User: The target is a GreA/GreB family elongation factor from Bacteroidia, possibly just one domain of it.

Target sequence: MKGNIKITELDYERLNSLISRAKTDSSIEFKNLDVLASEIKRATKVDSKKIEPEFVTMNSVVKVVTVGTNKPMTVKVVYPKDADFKKRHVSIFSPLGSALLGYKVGDTVSFEAPKGEIDIKIESIDYQPESSGDFSL

Starting minibinder sequence: SIEEKIIKEANDIIELFRKAKNEEEAEDVIDKVLSFFSEDILEKIFKELMEKYKESKNKNGKLRKDLFLLMYLLAKHAKQLREYFDELIKQ

In silico complex, binder last:
Amino acid sequence: MKGNIKITELDYERLNSLISRAKTDSSIEFKNLDVLASEIKRATKVDSKKIEPEFVTMNSVVKVVTVGTNKPMTVKVVYPKDADFKKRHVSIFSPLGSALLGYKVGDTVSFEAPKGEIDIKIESIDYQPESSGDFSL
Amino acid sequence: SIEEKIIKEANDIIELFRKAKNEEEAEDVIDKVLSFFSEDILEKIFKELMEKYKESKNKNGKLRKDLFLLMYLLAKHAKQLREYFDELIKQ
């Protein structure tokens, strides 16, 4: 994707800490961890009270559409401990979760999955904690 | 623990896959599994499915068939899982 993503300073601090711990814990491995770390390092950081509601933040509920099939799906982007396949709570360390963070409604993002490269369009954000006044997450 | 979480995720995937009413719903489960997990977590989940498949031998034929199909569809679309699946069916 062109351009930098936009994330909250709080999400950056939590993710940076989490990634640092994951790098020292050999029981948690996936190949795009360095990619995620690099993306959030480059990201535009804003105060949680100032991020625009159309940006995907941690714990946002996001409706996406797969390009080509137009199949919709609603997911919540969560920290690894809160992941739940049945509830469609996708870990920030997953291909889908890491591809969404910091992008906005209308963006098309691409990520590599075992099936091949997947393009998805961010259709709407059904819940963003920051715009709903939920800063406790 | 991570091991407990892998077991839970595997069980949830099995449940949703077995609830699928048609081929399209089953494929939707496969697509989500392939998108929702990092490669190394996906591998751990697949290994848990393999253990459940081995445990089902001579005990639950319907569960065993569902597990085989689930693993087959995942391995069909994920090269890394193919090696594990191929080893399993040689036994």
């Amino acid at each position: 994707m062109k351009g930098n993503i936009k994330i909250t300073e709080l999400d950056y601090e939590r993710l940076n800490s989490l990634i640092s711990r994951a790098k020292t814990d050999s029981s948690i491995e996936f190949k795009n961890l360095d990619v995620l770390a690099s993306e959030i390092k480059r990201a535009t950081k804003v105060d949680s009270k100032k991020i625009e509601p159309e940006f995907v933040t941690m714990n946002s509920v996001v409706k996406v559409v797969t390009v080509g099939t137009n199949k919709p799906m609603t997911v919540k982007v969560v920290y690894p401990k809160d992941a739940d396949f049945k509830k469609r709570h996708v870990s920030i360390f997953s291909p889908l979760g890491s591809a969404l963070l910091g992008y906005k409604v209308g963006d098309t993002v691409s990520f590599e999955a075992p099936k091949g490269e997947i393009d998805i369009k961010i259709e709407s954000i059904d819940y963003q904690p920051e715009s709903s006044g939920d800063f406790s997450l | 623990s991570i091991e407990e979480k892998i077991i839970k995720e595997a069980n949830d995937i099995i449940e949703l896959f077995r609830k699928a009413k048609n081929e399209e719903e089953a494929e939707d489960v496969i697509d989500k599994v392939l998108s929702f997990f990092s490669e190394d977590i996906l591998e751990k989940i697949f290994k848990e499915l393999m253990e459940k498949y081995k445990e089902s031998k001579n005990k639950n034929g319907k569960l065993r068939k569902d597990l085989f199909l689930l693993m087959y569809l995942l391995a069909k679309h994920a090269k890394q899982l193919r090696e594990y699946f191929d080893e399993l069916i040689k036994q």

Reply: Every structure and binding effect described here is a computer prediction, not a measurement.

User: The first trial is E9K/L16W/D31Q. On the binder, E9 hydrogen-bonds to the backbone of target F85, L16 rests against that same residue, and D31 forms a salt bridge with target K115. What happens?

Reply: The modelled interface deteriorates sharply, so the starting design remains the current lead. No reliable binding arrangement emerges, leaving no new contacts to examine and no way to single out one replacement.

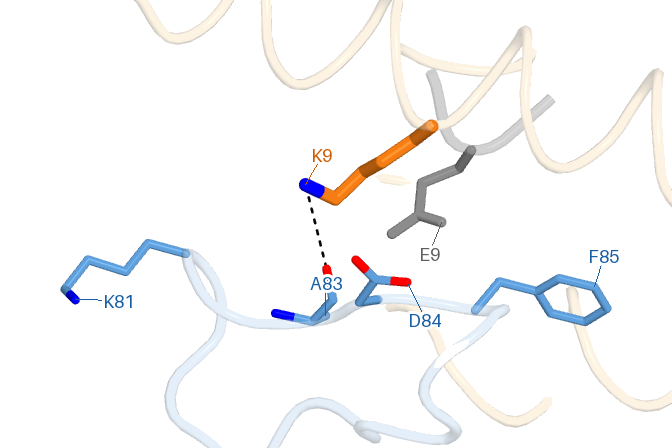
E9K beside target K81, A83, D84 and F85, with the old side chain in gray, the new one in orange and target residues in blue. Here and below, any dashes link polar atoms that lie close in one sampled model; the text goes by what most predictions agree on, which may be fewer bonds.

User: What about D31L/S35A/S38P? Besides D31's salt bridge, binder S35 shares a backbone hydrogen bond with target L96 and touches target F111, while binder S38 meets target F93.

Reply: This is expected to enhance affinity, and all three replacements enter the current lead. L31 has no lasting partner. A35 keeps the serine's contacts and adds a hydrogen bond from its backbone to target S94, while P38 spreads across target S91, F93 and S94. Proline may stiffen the binder's loop and offer a better nonpolar surface, though the credit is shared.

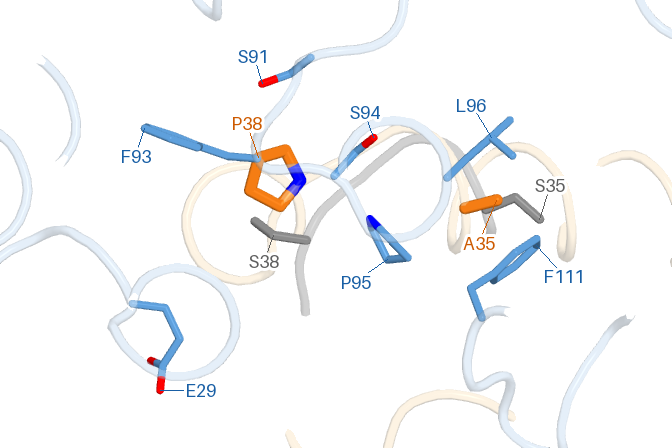
S35A and S38P with target S91, F93, S94, L96 and F111.

User: And K8M/F36L/D40G? Binder K8 pairs with target D84, binder F36 lies among target M73, V75, F85, R88, V90 and L96, and binder D40 touches target I28.

Reply: Affinity is expected to fall steeply. M8 loses the salt bridge, L36 reaches only target F85 and V90, and G40 makes a backbone hydrogen bond with target E29. The lost charge pair and a less well filled pocket could both contribute.

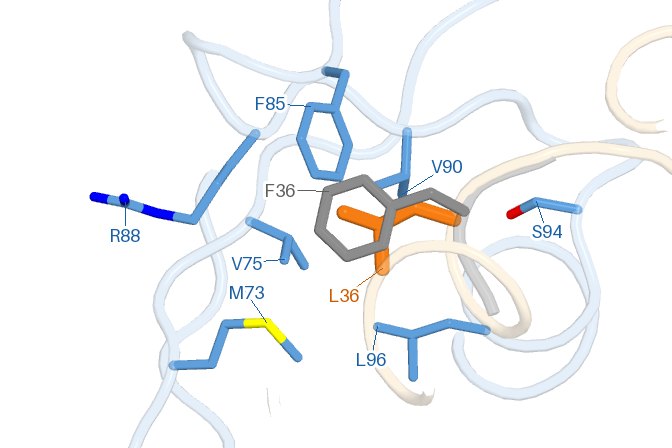
F36L with target M73, V75, F85, R88, V90 and L96.

User: How does E9R/L34I/F37Y fare? Binder E9 holds the backbone of target F85 despite lying near the negative target D84. Binder L34 touches target P114, and binder F37 touches target F85.

Reply: The modelled interface deteriorates, and the binder shifts position. R9 pairs with target E29, I34 moves to target A113, and Y37 stays against target F85. Binder K5 and K8 lose their links to target K81, A83 and D84, suggesting that the first helix has slipped from its anchorage.

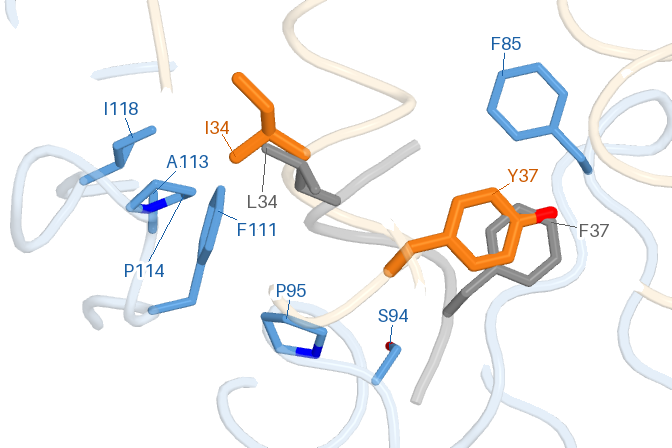
L34I and F37Y with target F85, A113 and P114.

User: Next is D12E/I13T/A78T. Binder D12 lies against target K86 and near D84, binder I13 contacts target F85, and binder A78 grazes target P114.

Reply: These replacements are expected to reduce affinity. E12 behaves much like the aspartate, T13 only brushes target F85, and T78 has no consistent contact. Backbone hydrogen bonds from binder E9 to target F85 and binder K5 to target K81 also disappear. The smaller, more polar threonine may cover the F85 ring poorly.

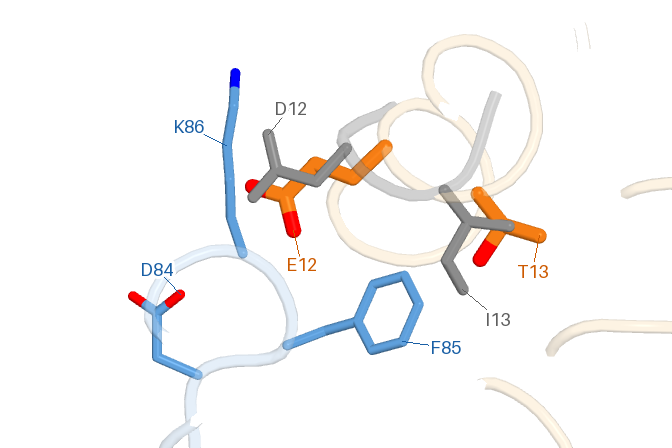
D12E and I13T with target D84, F85 and K86.

User: What does H77N do? The binder's histidine sits against target P114 and K115.

Reply: Predicted affinity is essentially unchanged, and the current lead keeps H77. N77 still touches target P114 but leaves K115, so that contact seems to contribute little.

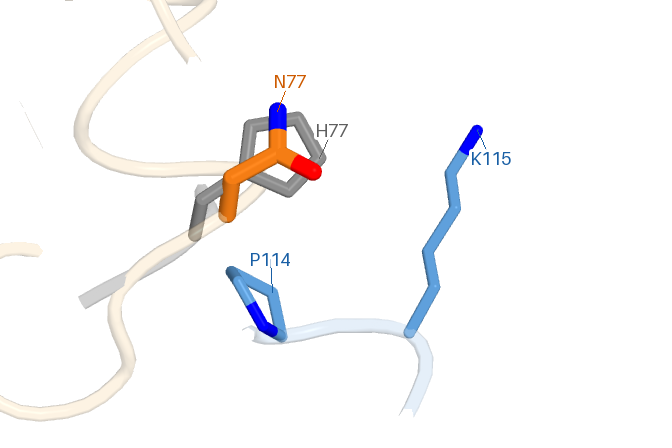
H77N with target P114 and K115.

User: And F37Y alone, where the binder's phenylalanine meets target F85?

Reply: It is expected to reduce affinity. Y37 still meets target F85, so the contacts offer no explanation. The added hydroxyl may be awkward to accommodate without a hydrogen-bond partner.

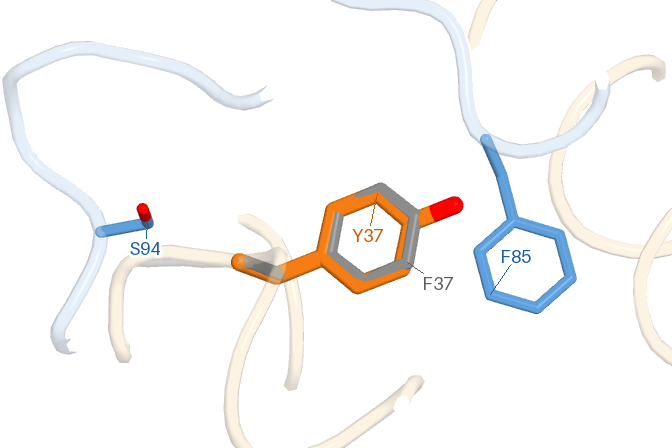
F37Y with target F85 and S94.

User: What about P38S/E39K? Binder P38 covers target S91, F93 and S94, and binder E39 lies against target E29, another acid.

Reply: The modelled interface deteriorates. S38 retains only target F93, and K39 forms no stable contact, despite the opposite charge of target E29. Losing the proline's broad fit is a plausible cause.

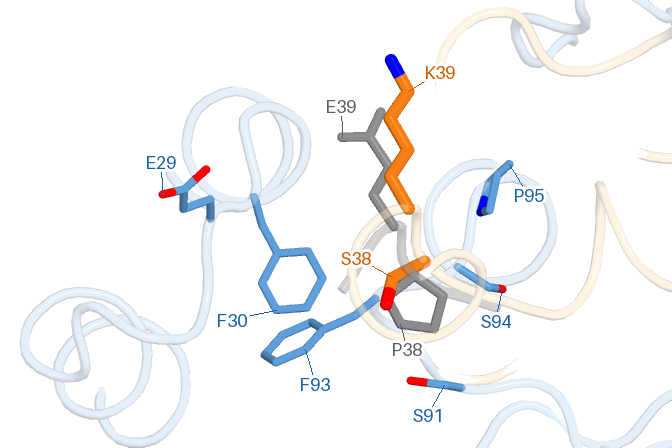
P38S and E39K with target E29, S91, F93 and S94.

User: The next trial is E9L, at the binder glutamate that sits near target D84 and bonds to the backbone of target F85.

Reply: A large loss of affinity is expected. L9 merely skims target F85, while binder K5 and K8 lose their bonds to target K81, A83 and D84. Leucine's side chain cannot hydrogen-bond, and the glutamate's bond apparently supports this whole polar network, outweighing any repulsion from target D84.

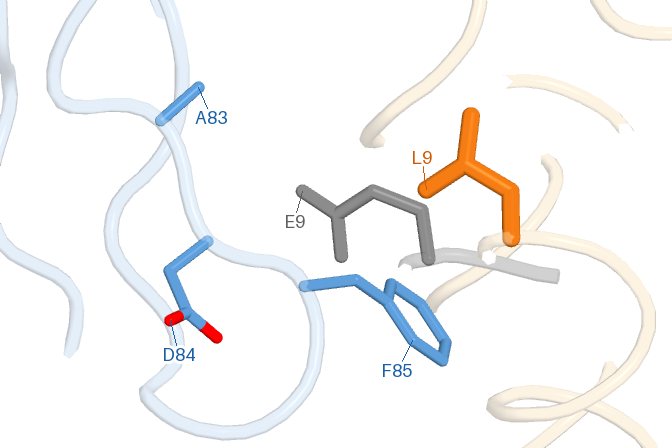
E9L with target A83, D84 and F85.

User: And E9Y/P38Q? That changes the binder's hydrogen-bond partner for target F85 and its proline over target S91, F93 and S94.

Reply: The pair is expected to reduce affinity. Y9 leans on target F85 without the hydrogen bond, and binder K5 again loses its backbone partners. Q38 makes only glancing contact with target I28, N32, F93 and P95. Both sites probably fit less well.

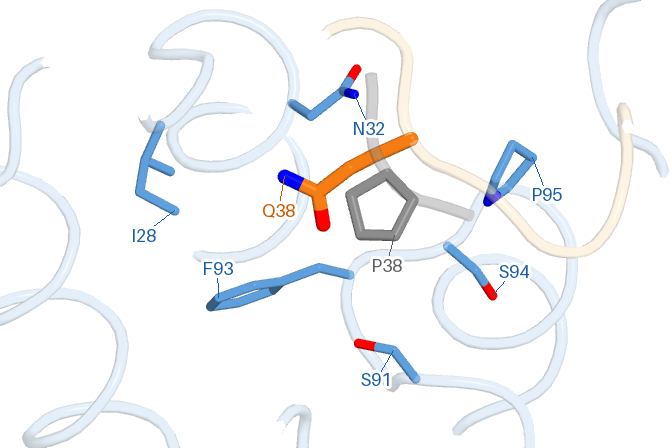
P38Q with target I28, N32, F93 and P95.

User: What happens with K5L? The binder's lysine hydrogen-bonds to the backbone of target K81 and A83.

Reply: The modelled interface deteriorates. L5 is left with a faint touch on target A83. Backbone carbonyls near the end of a helix suit a positively charged hydrogen-bond donor, which probably explains why leucine is a poor substitute.

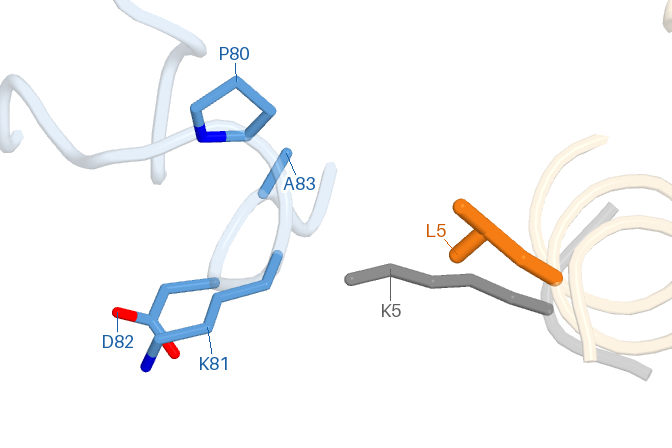
K5L with target P80, K81, D82 and A83.

User: How about I13W/E15D/P38V? Binder I13 touches target F85, binder E15 forms a salt bridge with target K86, and binder P38 covers target S91, F93 and S94.

Reply: This is expected to reduce affinity greatly. The binder has no dependable placement, so any reason is tentative. Tryptophan might crowd target F85, aspartate might fall short of target K86, or valine might reshape the binder's loop.

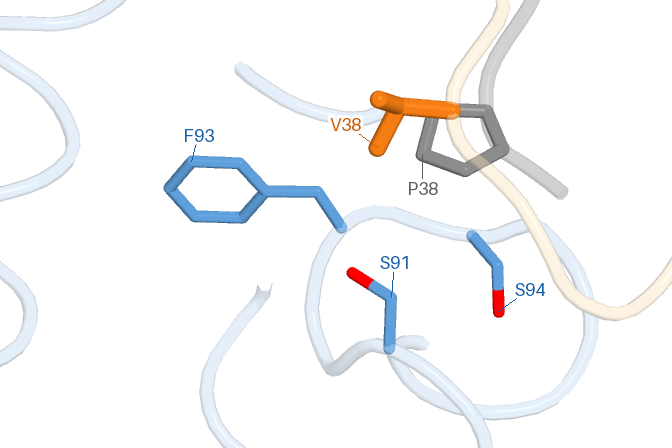
P38V with target S91, F93 and S94.

User: And D40E? The binder's aspartate touches target I28.

Reply: The modelled interface improves, and E40 joins the current lead. It lies along target I28, E29 and F30 and hydrogen-bonds to the backbone of target K31. Binder E39 also gains a salt bridge with that lysine, although a few contacts near target S91 and S94 are lost. The extra methylene probably gives the acid enough reach to engage this target loop.

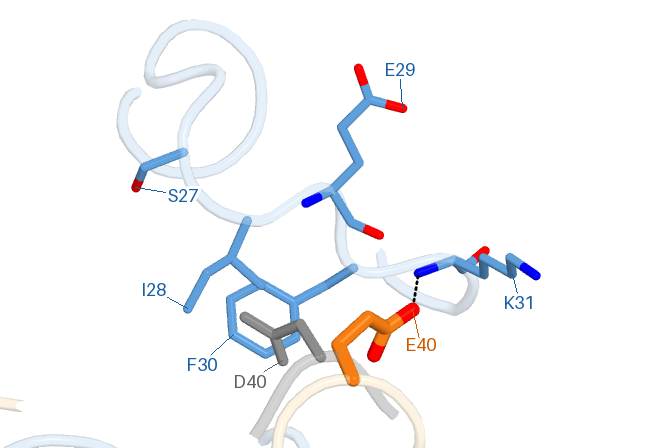
D40E with target I28, E29, F30 and K31.

User: What about L16I/F36E? Binder L16 touches target F85, and binder F36 fills the pocket of target M73, V75, F85, R88, V90 and L96.

Reply: Expected affinity stays about level, so neither is kept. I16 touches target F85 and K86. E36 retains target F85 and V90 and forms a salt bridge with target R88. That charge pair, unavailable to the leucine tried earlier, may offset the lost nonpolar contact.

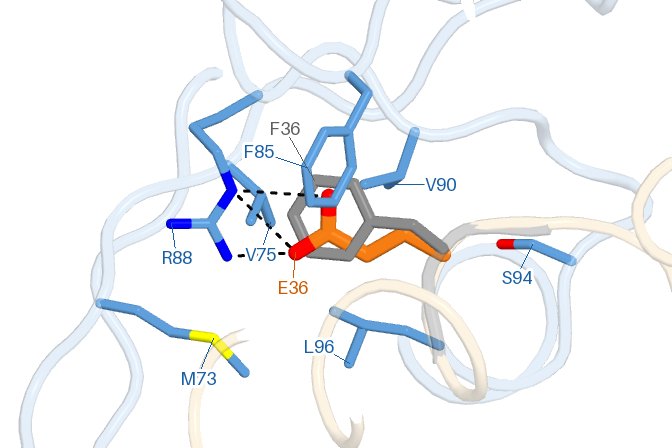
F36E with target M73, V75, F85, R88, V90 and L96.

User: Next comes K32Q. Binder K32 lies against target M73 and F85, near the positive target R88.

Reply: The modelled interface is much the same, and the current lead stands. Q32 keeps both contacts while removing the neighbouring positive charge, which suggests that the repulsion costs little.

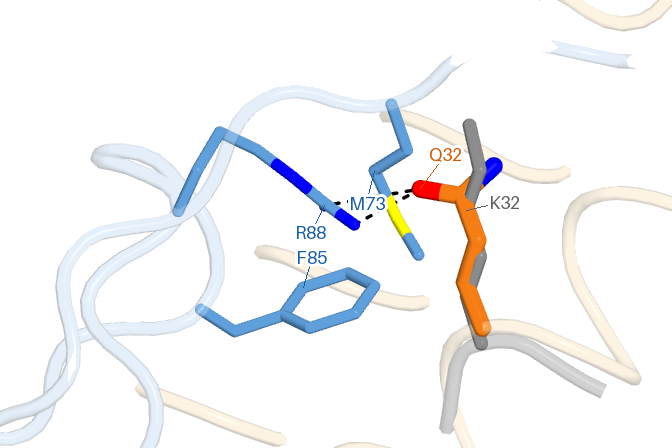
K32Q with target M73, F85 and R88.

User: And L16A/L34F? Binder L16 contacts target F85, and binder L34 contacts target P114.

Reply: Together they are expected to enhance affinity, and both pass into the current lead. A16 hardly reaches target F85, while F34 keeps target P114. No new partner explains the gain. Aromatic rings often stack well against proline, and alanine favors helices, so either could help.

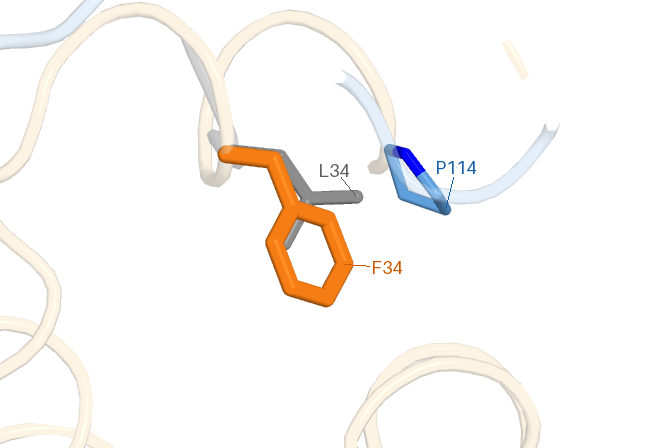
L34F with target P114.

User: What does E24L/A35I do? Binder E24 forms a salt bridge with target K71. Binder A35 touches target L96 and F111, with a backbone hydrogen bond to L96.

Reply: Little change in affinity is expected, and neither is carried forward. L24 leaves target K71, while I35 preserves the alanine's contacts. The salt bridge may be dispensable, or the larger side chain at binder position 35 may compensate.

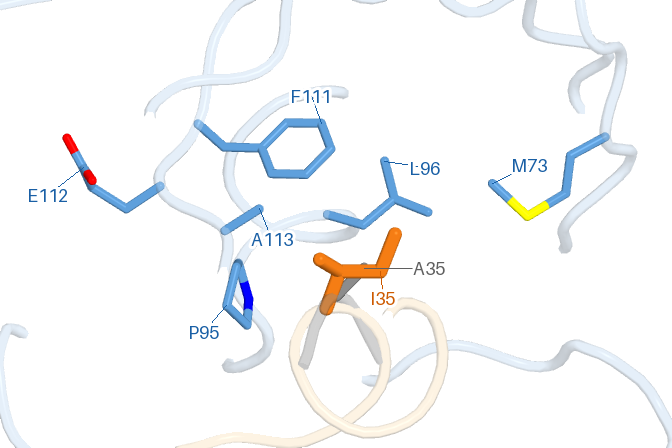
A35I with target M73, P95, L96 and F111.

User: Which design is best overall, and what does this target want?

Reply: The best carries L16A/D31L/L34F/S35A/S38P/D40E. Its interface is modelled with confidence, and its predicted affinity is far better than the starting design's.

Final sequence: SIEEKIIKEANDIIEAFRKAKNEEEAEDVILKVFAFFPEEILEKIFKELMEKYKESKNKNGKLRKDLFLLMYLLAKHAKQLREYFDELIKQ

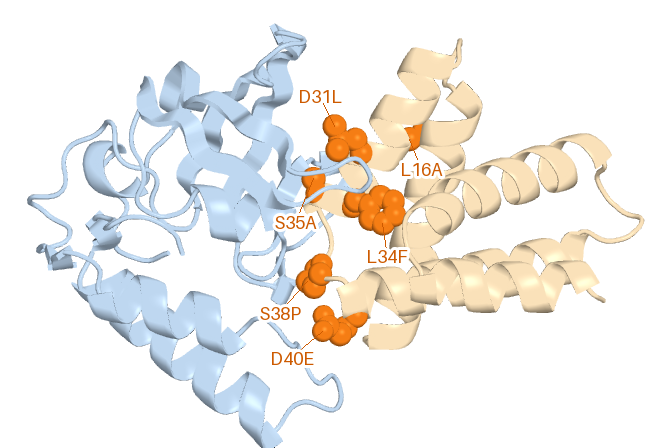
The final complex, with the target in pale blue, the binder in pale orange and side chains that differ from the start as orange spheres.

The predictions favor a nonpolar centre with polar anchors on either side. Binder I13, V33, F36 and F37 gather around target F85, and binder A35 makes a backbone hydrogen bond with target L96. Binder position 36 appears to suit either an aromatic ring or an acid that pairs with target R88.

On one side, the predictions favor keeping the binder's K5 and E9 for hydrogen bonds to the backbone of target K81, A83 and F85. Salt bridges from binder K8 and E15 to target D84 and K86 accompany them. On the other, they favor glutamate over aspartate at binder position 40, reaching the target loop from I28 to K31. Binder P38 against target F93 and S94, and binder F34 against target P114, also belong to favored designs, though neither is tested alone.

The predictions disfavor leucine at binder positions 5 and 9 and tyrosine at 37. Tryptophan at binder position 13 or 16 is suspect, but appears only in combinations. Binder positions 32 and 77 tolerate the polar replacements tried, and nearby like charges need not be removed, especially when the side chain also makes a backbone hydrogen bond.